# Notebook: a 69-residue helical minibinder against an ASCH domain-containing protein

The target is an ASCH domain-containing protein from Elusimicrobiota bacterium; the sequence used may be one domain of it.

Target sequence: MSASPLRPYRIGWYGDDGLGERLIQSVLSGRKTATAAPSYDPQEGAEGELLSLVDKGGKARGTLRITAVEFRPFSSFDEALAAKLGAPLADIKAMTSFANSRPIGPDEEMRVTYFELVP

Starting binder, the first parent sequence: SRELNRIQERLVREVGAANDKIATENPALYARLLPKWTAAWSLLRKGDAESLRRVEEILKEIIAADEAS

In silico complex, binder last:
């Protein structure tokens, strides 16, 4: 039971026991230290902010601290960034379109949010 | 179901691979196929058996168009 609810931050909100849960597990293991979404996505985080990591059902899965935010075109995503996003680049590209229910093109401005799991 | 999740995950990767390849190698074809891309990604998010069967059909059409180009 949390006595002081943090603002929710959704990762893995799509897919049930498959794609979404795998992303959550990557965060909890420390492998995934970033997330990406189109720049207009309303789910923002500020450097230093503590957020409650929530899954598709809204269940708290851990606490994140935002460490940086950057904006870059989707075409600039490379394997180094993909590693922080928690999967090979090809999978990141496919999952991004899947998560947004539309093809995400190379010129799409993406917001990349970096974080660390708080124990 | 577990089997539908596996099919969905496979198709996400396969549609994604085709999407990335064609967008990179043949932008004109990519643009012409935009209605199919849009339908495929939307149906993948629905994820039921009927939707996933339609995604498989769309993917075959995309692959055929790419091979013909």
């Amino acid at each position: 039971m949390s006595a002081s609810p943090l603002r929710p931050y959704r990762i893995g909100w799509y897919g049930d026991d498959g794609l979404g849960e795998r992303l959550i597990q990557s965060v909890l293991s420390g492998r995934k230290t970033a997330t990406a979404a189109p720049s207009y996505d309303p789910q923002e985080g500020a450097e230093g902010e503590l957020l409650s990591l929530v899954d598709k059902g809204g269940k708290a899965r851990g606490t994140l601290r935002i460490t940086a935010v950057e904006f870059r075109p989707f075409s600039s995503f490379d394997e180094a960034l993909a590693a922080k996003l928690g999967a090979p680049l090809a999978d990141i590209k496919a999952m991004t379109s899947f998560a947004n229910s539309r093809p995400i093109g190379p010129d799409e401005e993406m917001r990349v949010t970096y974080f660390e799991l708080v124990p | 179901s577990r089997e539908l999740n596996r099919i969905q995950e496979r198709l996400v990767r396969e549609v994604g691979a085709a999407n990335d390849k064609i967008a990179t190698e043949n932008p004109a074809l990519y643009a012409r196929l935009l209605p199919k891309w849009t339908a495929a990604w939307s149906l993948l998010r629905k994820g039921d058996a009927e939707s996933l069967r339609r995604v498989e059909e769309i993917l075959k059409e995309i692959i055929a168009a790419d091979e013909a180009s």

Every structure and every outcome below is a structure prediction model's opinion of the interface; nothing here was measured in a laboratory.

## 1. W37K

The first change replaces Trp37, in the binder's second helix, with lysine. The design is predicted to bind far worse than the parent sequence, which stays as it was. In the parent, Trp37 lies against the target's Pro103. With lysine, the model no longer places the binder with confidence, so there are no new contacts to read. A likely reason is that a charged, flexible chain is a poor substitute for a broad aromatic ring against proline.

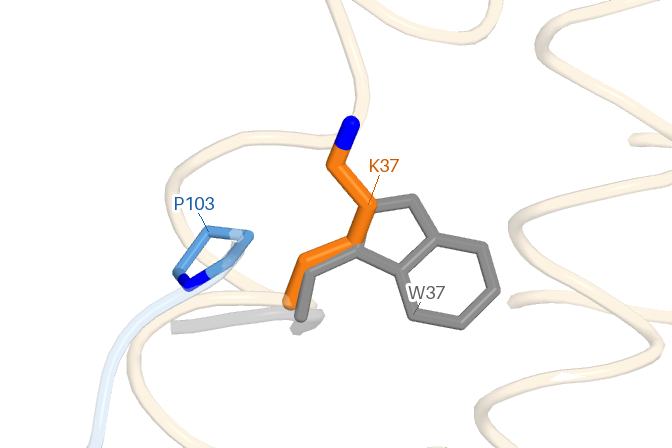
Close-up of W37K near the target's Pro103, with the old side chain in gray, the new one in orange and the target's residue in blue. Dashes in these pictures mark polar contacts in a single prediction; the text counts only contacts that most of the models share.

## 2. R45Y

Arg45, also in the second helix, becomes tyrosine. Predicted affinity decreases plainly, and the parent sequence is kept. Arg45 touches the target's Trp13, Phe98 and Ser101, and its side chain hydrogen-bonds to Ser101 and to the backbone of Ala99. Tyr45 rests on Tyr14, Ala99 and Ser101 but makes neither hydrogen bond. Losing both polar links probably costs more than the new aromatic contact returns.

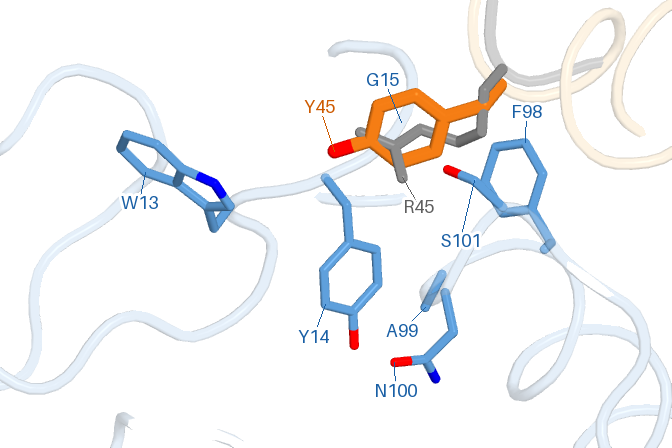
Close-up of R45Y with the target's Trp13, Tyr14, Phe98, Ala99 and Ser101.

## 3. W41F

Here Trp41 of the second helix is changed to phenylalanine. The design is a poorer predicted binder than the parent sequence and is not carried forward. Trp41 covers a wide stretch of the target: Ala94, Ser97, Phe98, Ser101, Arg102 and Pro103. Phe41 keeps all of these except Ala94. Phenylalanine is aromatic too, but smaller, and the reduced coverage may account for the drop.

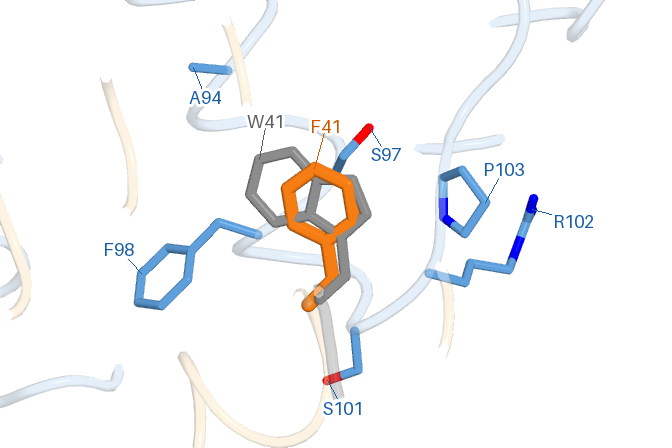
Close-up of W41F with the target's Ala94, Ser97, Phe98, Ser101, Arg102 and Pro103.

## 4. V12A

Val12, in the binder's first helix, is trimmed to alanine. This is expected to hurt binding badly, so the parent sequence does not change. Val12 sits among the target's Leu19, Ala94 and Phe98, a largely nonpolar setting. The alanine version has no reliably predicted placement on the target. Alanine is nonpolar as well, so the likely problem is size: it fills less of the space between the two proteins.

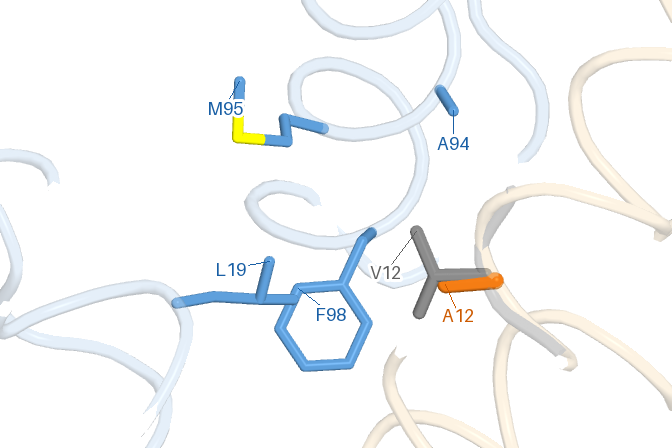
Close-up of V12A, laid onto the parent's pose, with the target's Leu19, Ala94, Met95 and Phe98.

## 5. D20Q

Asp20, in the first helix, is replaced by glutamine. In silico the design underperforms the parent sequence by a large margin and is dropped. Asp20 forms a salt bridge with the target's Lys93. Gln20 still touches Lys93, but it is uncharged and cannot form that salt bridge. Contact is therefore retained while the charge pairing is lost, which suggests that the negative charge is what matters here.

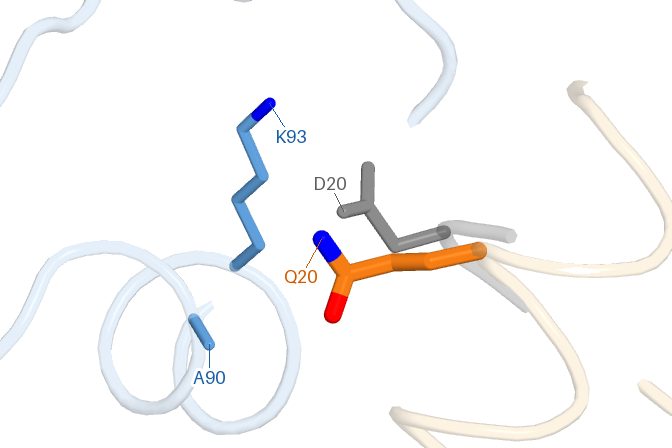
Close-up of D20Q with the target's Ala90 and Lys93.

## 6. N19Y

Next to Asp20, Asn19 is changed to tyrosine. The predicted outcome is far worse, and the parent sequence stands. Asn19 makes only marginal contact with the target's Pro103, so little is given up directly. The model nevertheless loses confidence in how the tyrosine version docks. The much larger ring may not fit in this spot, though without a dependable pose the contacts cannot confirm it.

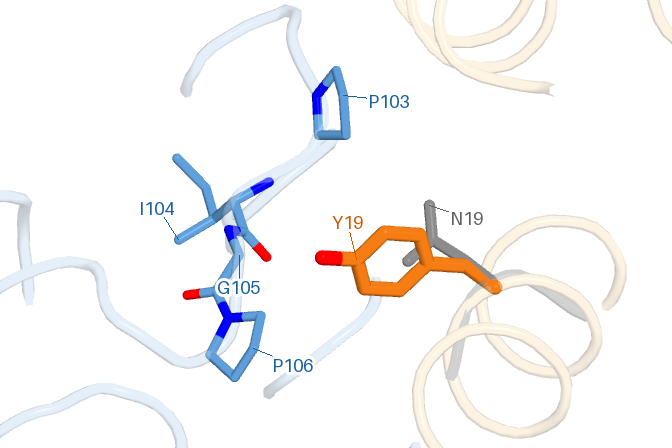
Close-up of N19Y, laid onto the parent's pose, with the target's Pro103, Ile104, Gly105 and Pro106.

## 7. R45E

Position 45 is revisited, this time exchanging arginine for glutamate. Predicted affinity falls sharply, and the parent sequence is retained. Arg45 has its contacts with the target's Trp13, Phe98 and Ser101, plus the hydrogen bonds to Ser101 and the Ala99 backbone. For Glu45 the model offers no trustworthy arrangement. The change reverses the side chain's charge and also shortens it; which of the two does the damage cannot be told from this result.

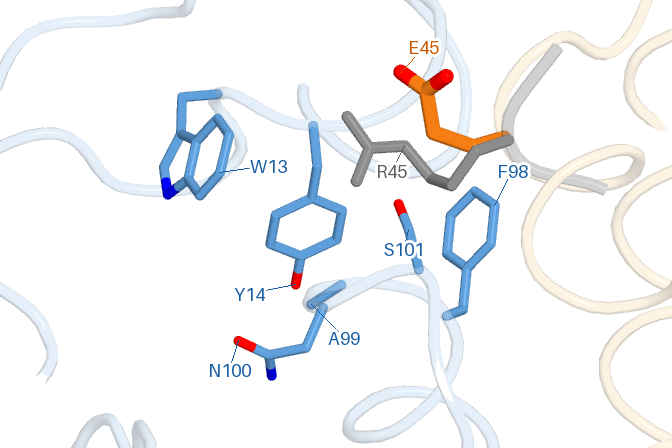
Close-up of R45E with the target's Trp13, Phe98, Ala99 and Ser101.

## 8. R45H

The same arginine is now exchanged for histidine. The design is predicted to bind about as well as the parent sequence; with no gain, it is not adopted. His45 no longer reaches the target's Trp13 or Phe98, and the hydrogen bond to the Ala99 backbone is gone. It does touch Ala99 and Ser101, and it keeps a hydrogen bond to Ser101. That surviving polar link may be why histidine is tolerated where tyrosine, which lacks it, is not.

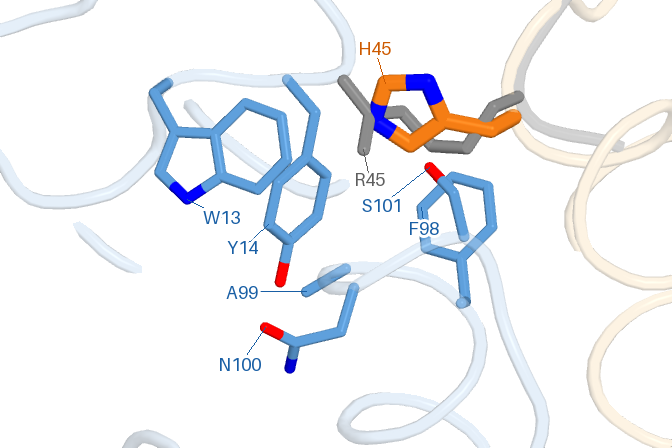
Close-up of R45H with the target's Trp13, Phe98, Ala99 and Ser101.

## 9. L44V

Leu44, in the second helix, becomes valine. The predicted outcome is essentially level with the parent sequence, which remains in place. Leu44 lies against the target's Phe98, and Val44 does the same. Both side chains are nonpolar and differ only modestly in size, so a near-tie is consistent with the unchanged contact.

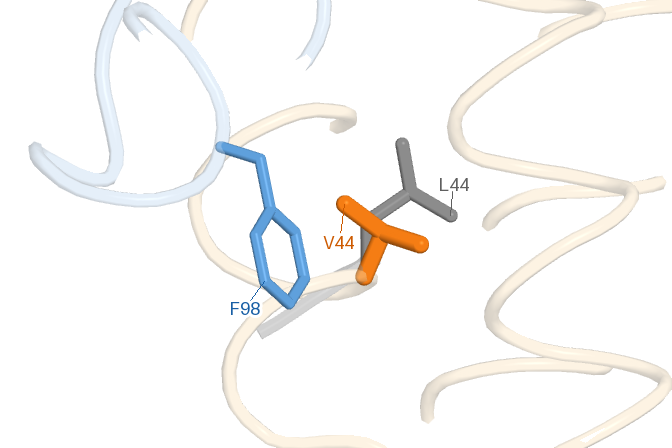
Close-up of L44V with the target's Phe98.

## 10. L44R

At the same position, leucine is replaced by arginine. The design is a far poorer predicted binder, and the parent sequence is kept. The contact at stake is again the one with the target's Phe98, but now the binder has no confidently predicted pose. Placing a long, charged side chain where a nonpolar one met an aromatic ring is the probable cause.

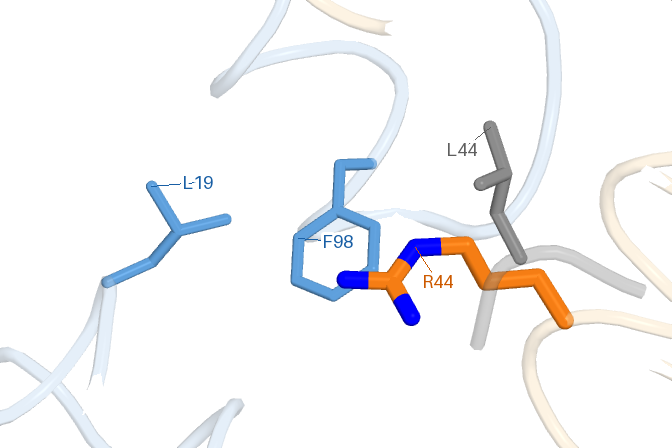
Close-up of L44R, laid onto the parent's pose, with the target's Leu19 and Phe98.

## 11. Q8E

Gln8, in the first helix, is changed to glutamate, which is nearly the same size but negatively charged. It is predicted to bind worse than the parent sequence and is set aside. Both residues lie against the target's Phe98, so that contact survives. What is new is that Glu8 comes close to the target's Asp16, which is also negative. Repulsion between the two like charges is a plausible explanation.

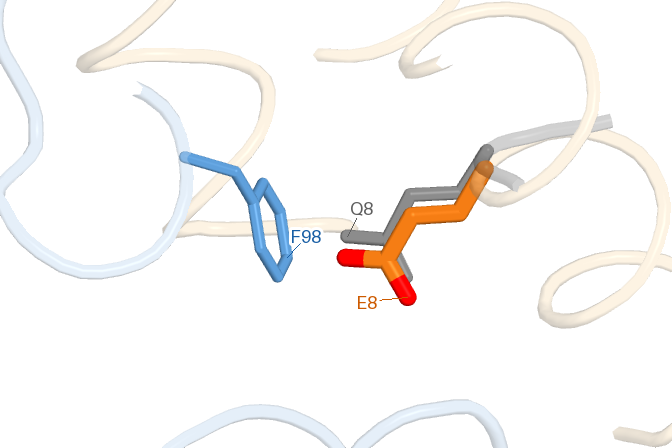
Close-up of Q8E with the target's Phe98.

## 12. S42P

Ser42, beside Trp41 in the second helix, becomes proline. The design outperforms the parent sequence in silico, so S42P is carried forward. Ser42 has only a glancing contact with the target's Ser101, whereas Pro42 rests firmly against it. The larger, nonpolar side chain may simply cover more of the target. Proline often disrupts helices, so this result belongs to this position and is not a general recipe.

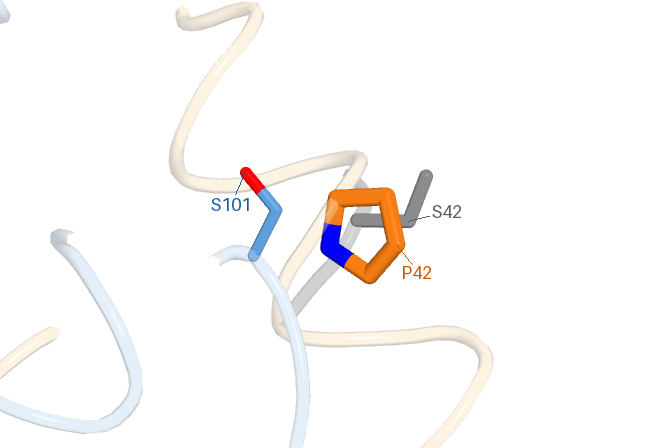
Close-up of S42P with the target's Ser101.

## 13. W41R

With Pro42 now in the parent sequence, Trp41 is replaced by arginine. The change is expected to hurt severely, and the parent sequence is unaltered. Trp41 still spans the target's Ala94, Ser97, Phe98, Ser101, Arg102 and Pro103. The arginine version yields no pose the model trusts. Arginine is long enough to reach some distance, but it lacks tryptophan's broad aromatic surface, and that is the likeliest loss.

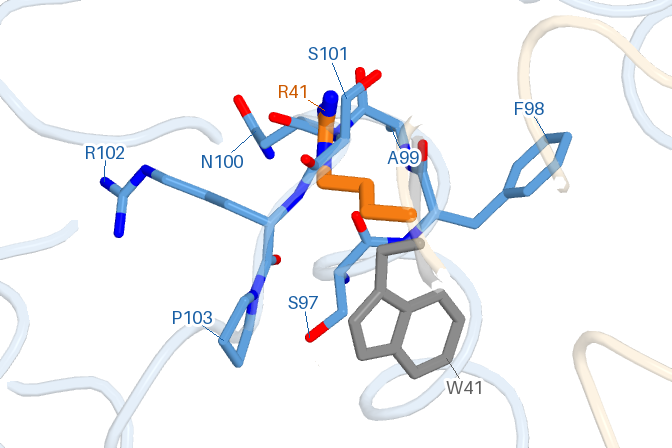
Close-up of W41R, laid onto the parent's pose, with the target's Ser97, Phe98, Ser101, Arg102 and Pro103.

## 14. N19Q

Asn19 is lengthened to glutamine. Predicted affinity increases, and N19Q joins S42P in the parent sequence. In the previous parent, Asn19 has no steady contact with the target. Gln19 touches Pro103 and hydrogen-bonds to Ser97 and to the backbone of Ile104. Glutamine carries the same amide group on a longer chain, so extra reach probably explains the new bonds.

There are shifts elsewhere too: the binder's Asn5 now touches the target's Asp17, Asp20 lies closer against Lys93, and Arg45 against Ser101, while Glu9 lets go of Leu19. These may contribute to the gain.

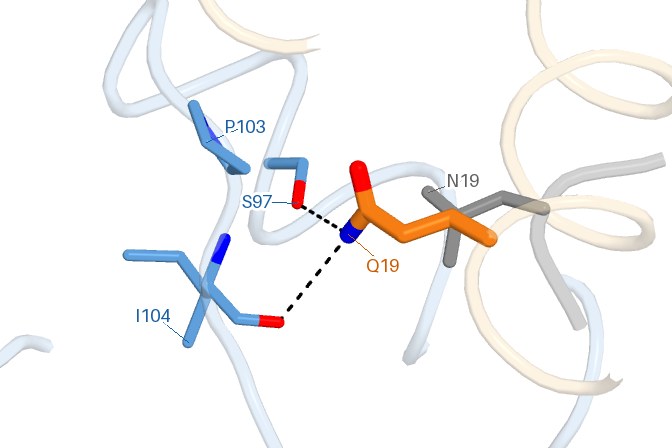
Close-up of N19Q with the target's Ser97, Pro103 and Ile104.

## 15. W41F

The tryptophan-to-phenylalanine change at position 41 is repeated, now alongside Pro42 and Gln19. It is predicted to bind far worse than the current parent sequence and is rejected. As before, Phe41 keeps the target's Ser97, Phe98, Ser101, Arg102 and Pro103 but gives up Ala94.

Other binder residues move as well. Asn5 loses Asp17, Gln19 loses its packing against Pro103, and Val12 trades Ala94 for Met95, while Leu34 gains Pro103. The smaller ring may leave a gap that its neighbours do not fully fill.

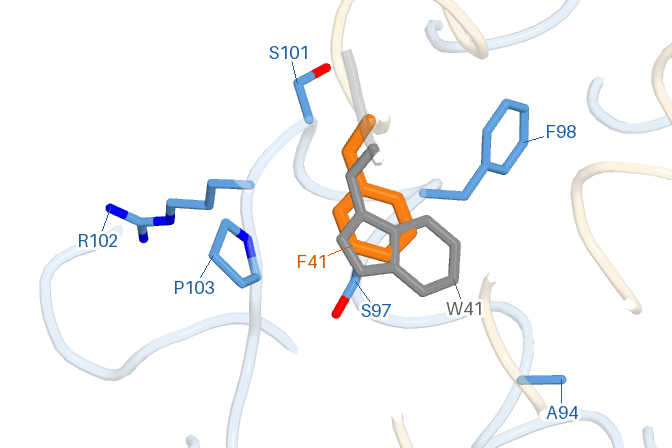
Close-up of W41F with the target's Ala94, Ser97, Phe98, Ser101, Arg102 and Pro103.

## 16. W37F

Trp37 is changed to phenylalanine. The result is a virtual tie, and the parent sequence is left alone. Phe37 stays against the target's Pro103, just as Trp37 does, and the binder's Leu34 now touches that proline too. An aromatic ring of either size seems to serve here.

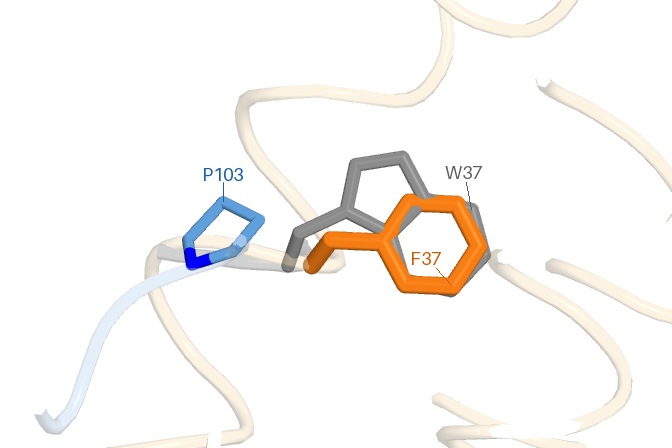
Close-up of W37F with the target's Pro103.

## 17. L44M

Leu44 is replaced by methionine. Predicted binding is about the same as for the parent sequence, which is retained. Met44 keeps the one contact that Leu44 makes, with the target's Phe98. Methionine is also nonpolar and of similar bulk, so little in the chemistry of this spot changes.

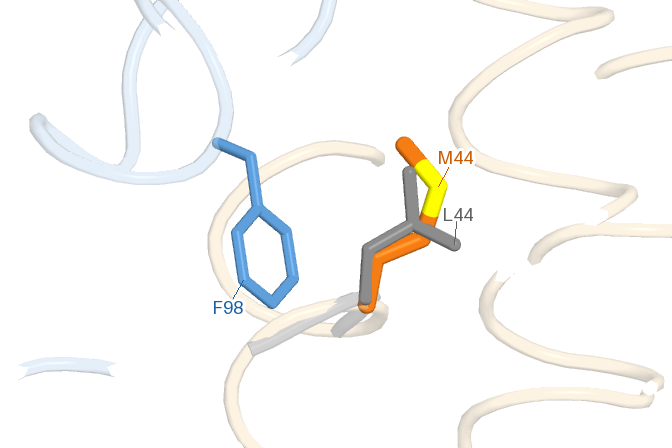
Close-up of L44M with the target's Phe98.

## 18. Q19H

Gln19, introduced earlier, is exchanged for histidine. The design is a poorer predicted binder than the parent sequence and goes no further. His19 still lies against the target's Pro103, but the hydrogen bonds to Ser97 and to the Ile104 backbone both disappear. Histidine is polar, yet polarity alone appears insufficient if the side chain cannot make those bonds.

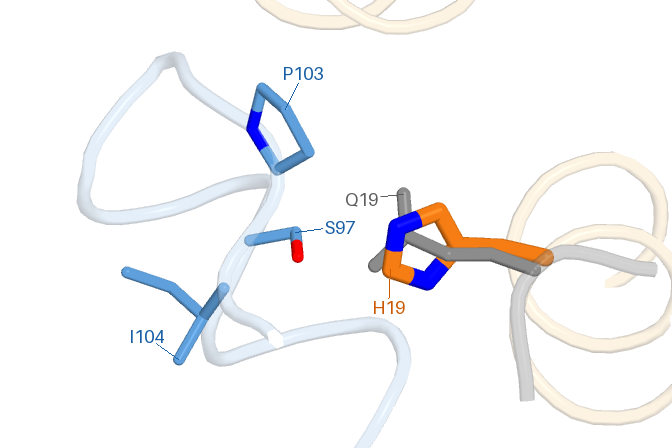
Close-up of Q19H with the target's Ser97, Pro103 and Ile104.

## 19. Q19F

Gln19 is changed to phenylalanine. Predicted affinity drops heavily, and the parent sequence is kept. Phe19 cannot make either side-chain hydrogen bond and has only slight contact with the target's Pro103. The whole pose shifts as well: Asn5 loses Asp17, Asp20 loses its packing on Lys93, and Arg45 loses its packing on Ser101. A bulky nonpolar ring seems badly suited to this position, but the wider shift means the drop cannot be assigned to the lost bonds alone.

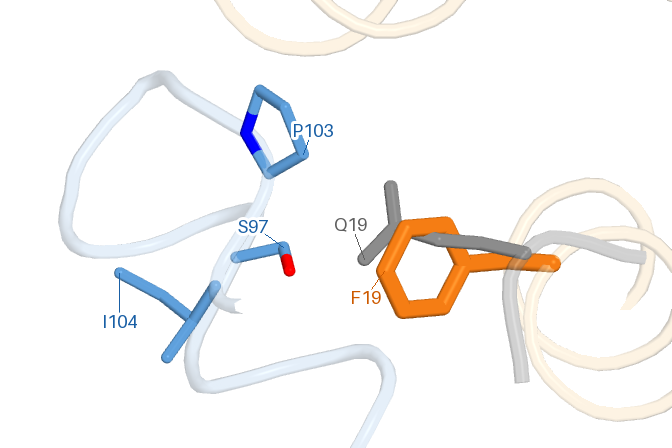
Close-up of Q19F with the target's Ser97, Pro103 and Ile104.

## The best design

The overall best is the starting binder with S42P/N19Q. It is predicted to bind far better than the start, and its modelled interface is a confident one.

Final binder: SRELNRIQERLVREVGAAQDKIATENPALYARLLPKWTAAWPLLRKGDAESLRRVEEILKEIIAADEAS

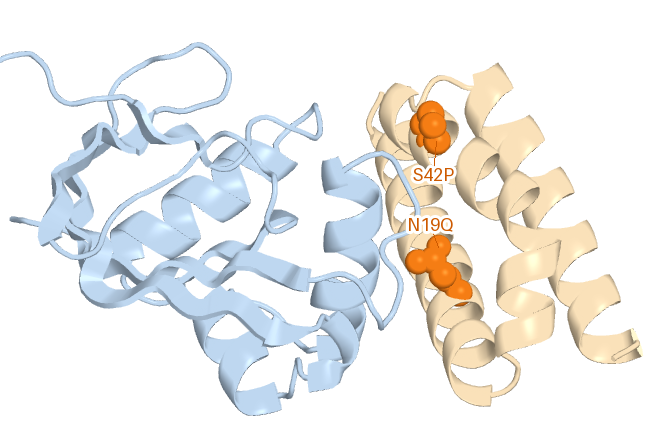
The whole final complex, with the target in pale blue, the binder in pale orange and the side chains that differ from the start as orange spheres.

## What this target wants from a binder

The predictions favor a nonpolar core built around the target's Phe98, with Ala94 and Pro103 beside it. Position 41 carries the most contacts and calls for tryptophan: phenylalanine is worse in both parent sequences, and arginine is far worse. Position 37 needs an aromatic ring against Pro103; tryptophan and phenylalanine are about equal, while lysine fails. Position 44 accepts leucine, valine or methionine against Phe98, but not arginine. Position 12 favors valine over the smaller alanine.

Around that core, polar side chains have to match their partners. Position 20 favors aspartate, whose charge pairs with the target's Lys93. At position 45, arginine and histidine score alike, and both hydrogen-bond to Ser101; tyrosine and glutamate are worse. Position 19 favors glutamine, long enough to bond with Ser97 and the Ile104 backbone, over asparagine, histidine and the large aromatic residues. Position 8 is better left neutral, since glutamate approaches the target's Asp16. At position 42, proline is favored over serine, the only alternative tried.

What to avoid, then, is charge facing Phe98 or Pro103, a smaller side chain at positions 12 or 41, and bulky rings at position 19. Two modelled salt bridges, from the binder's Glu9 to Arg22 and from its Arg13 to Asp91, were never varied, so their importance remains open.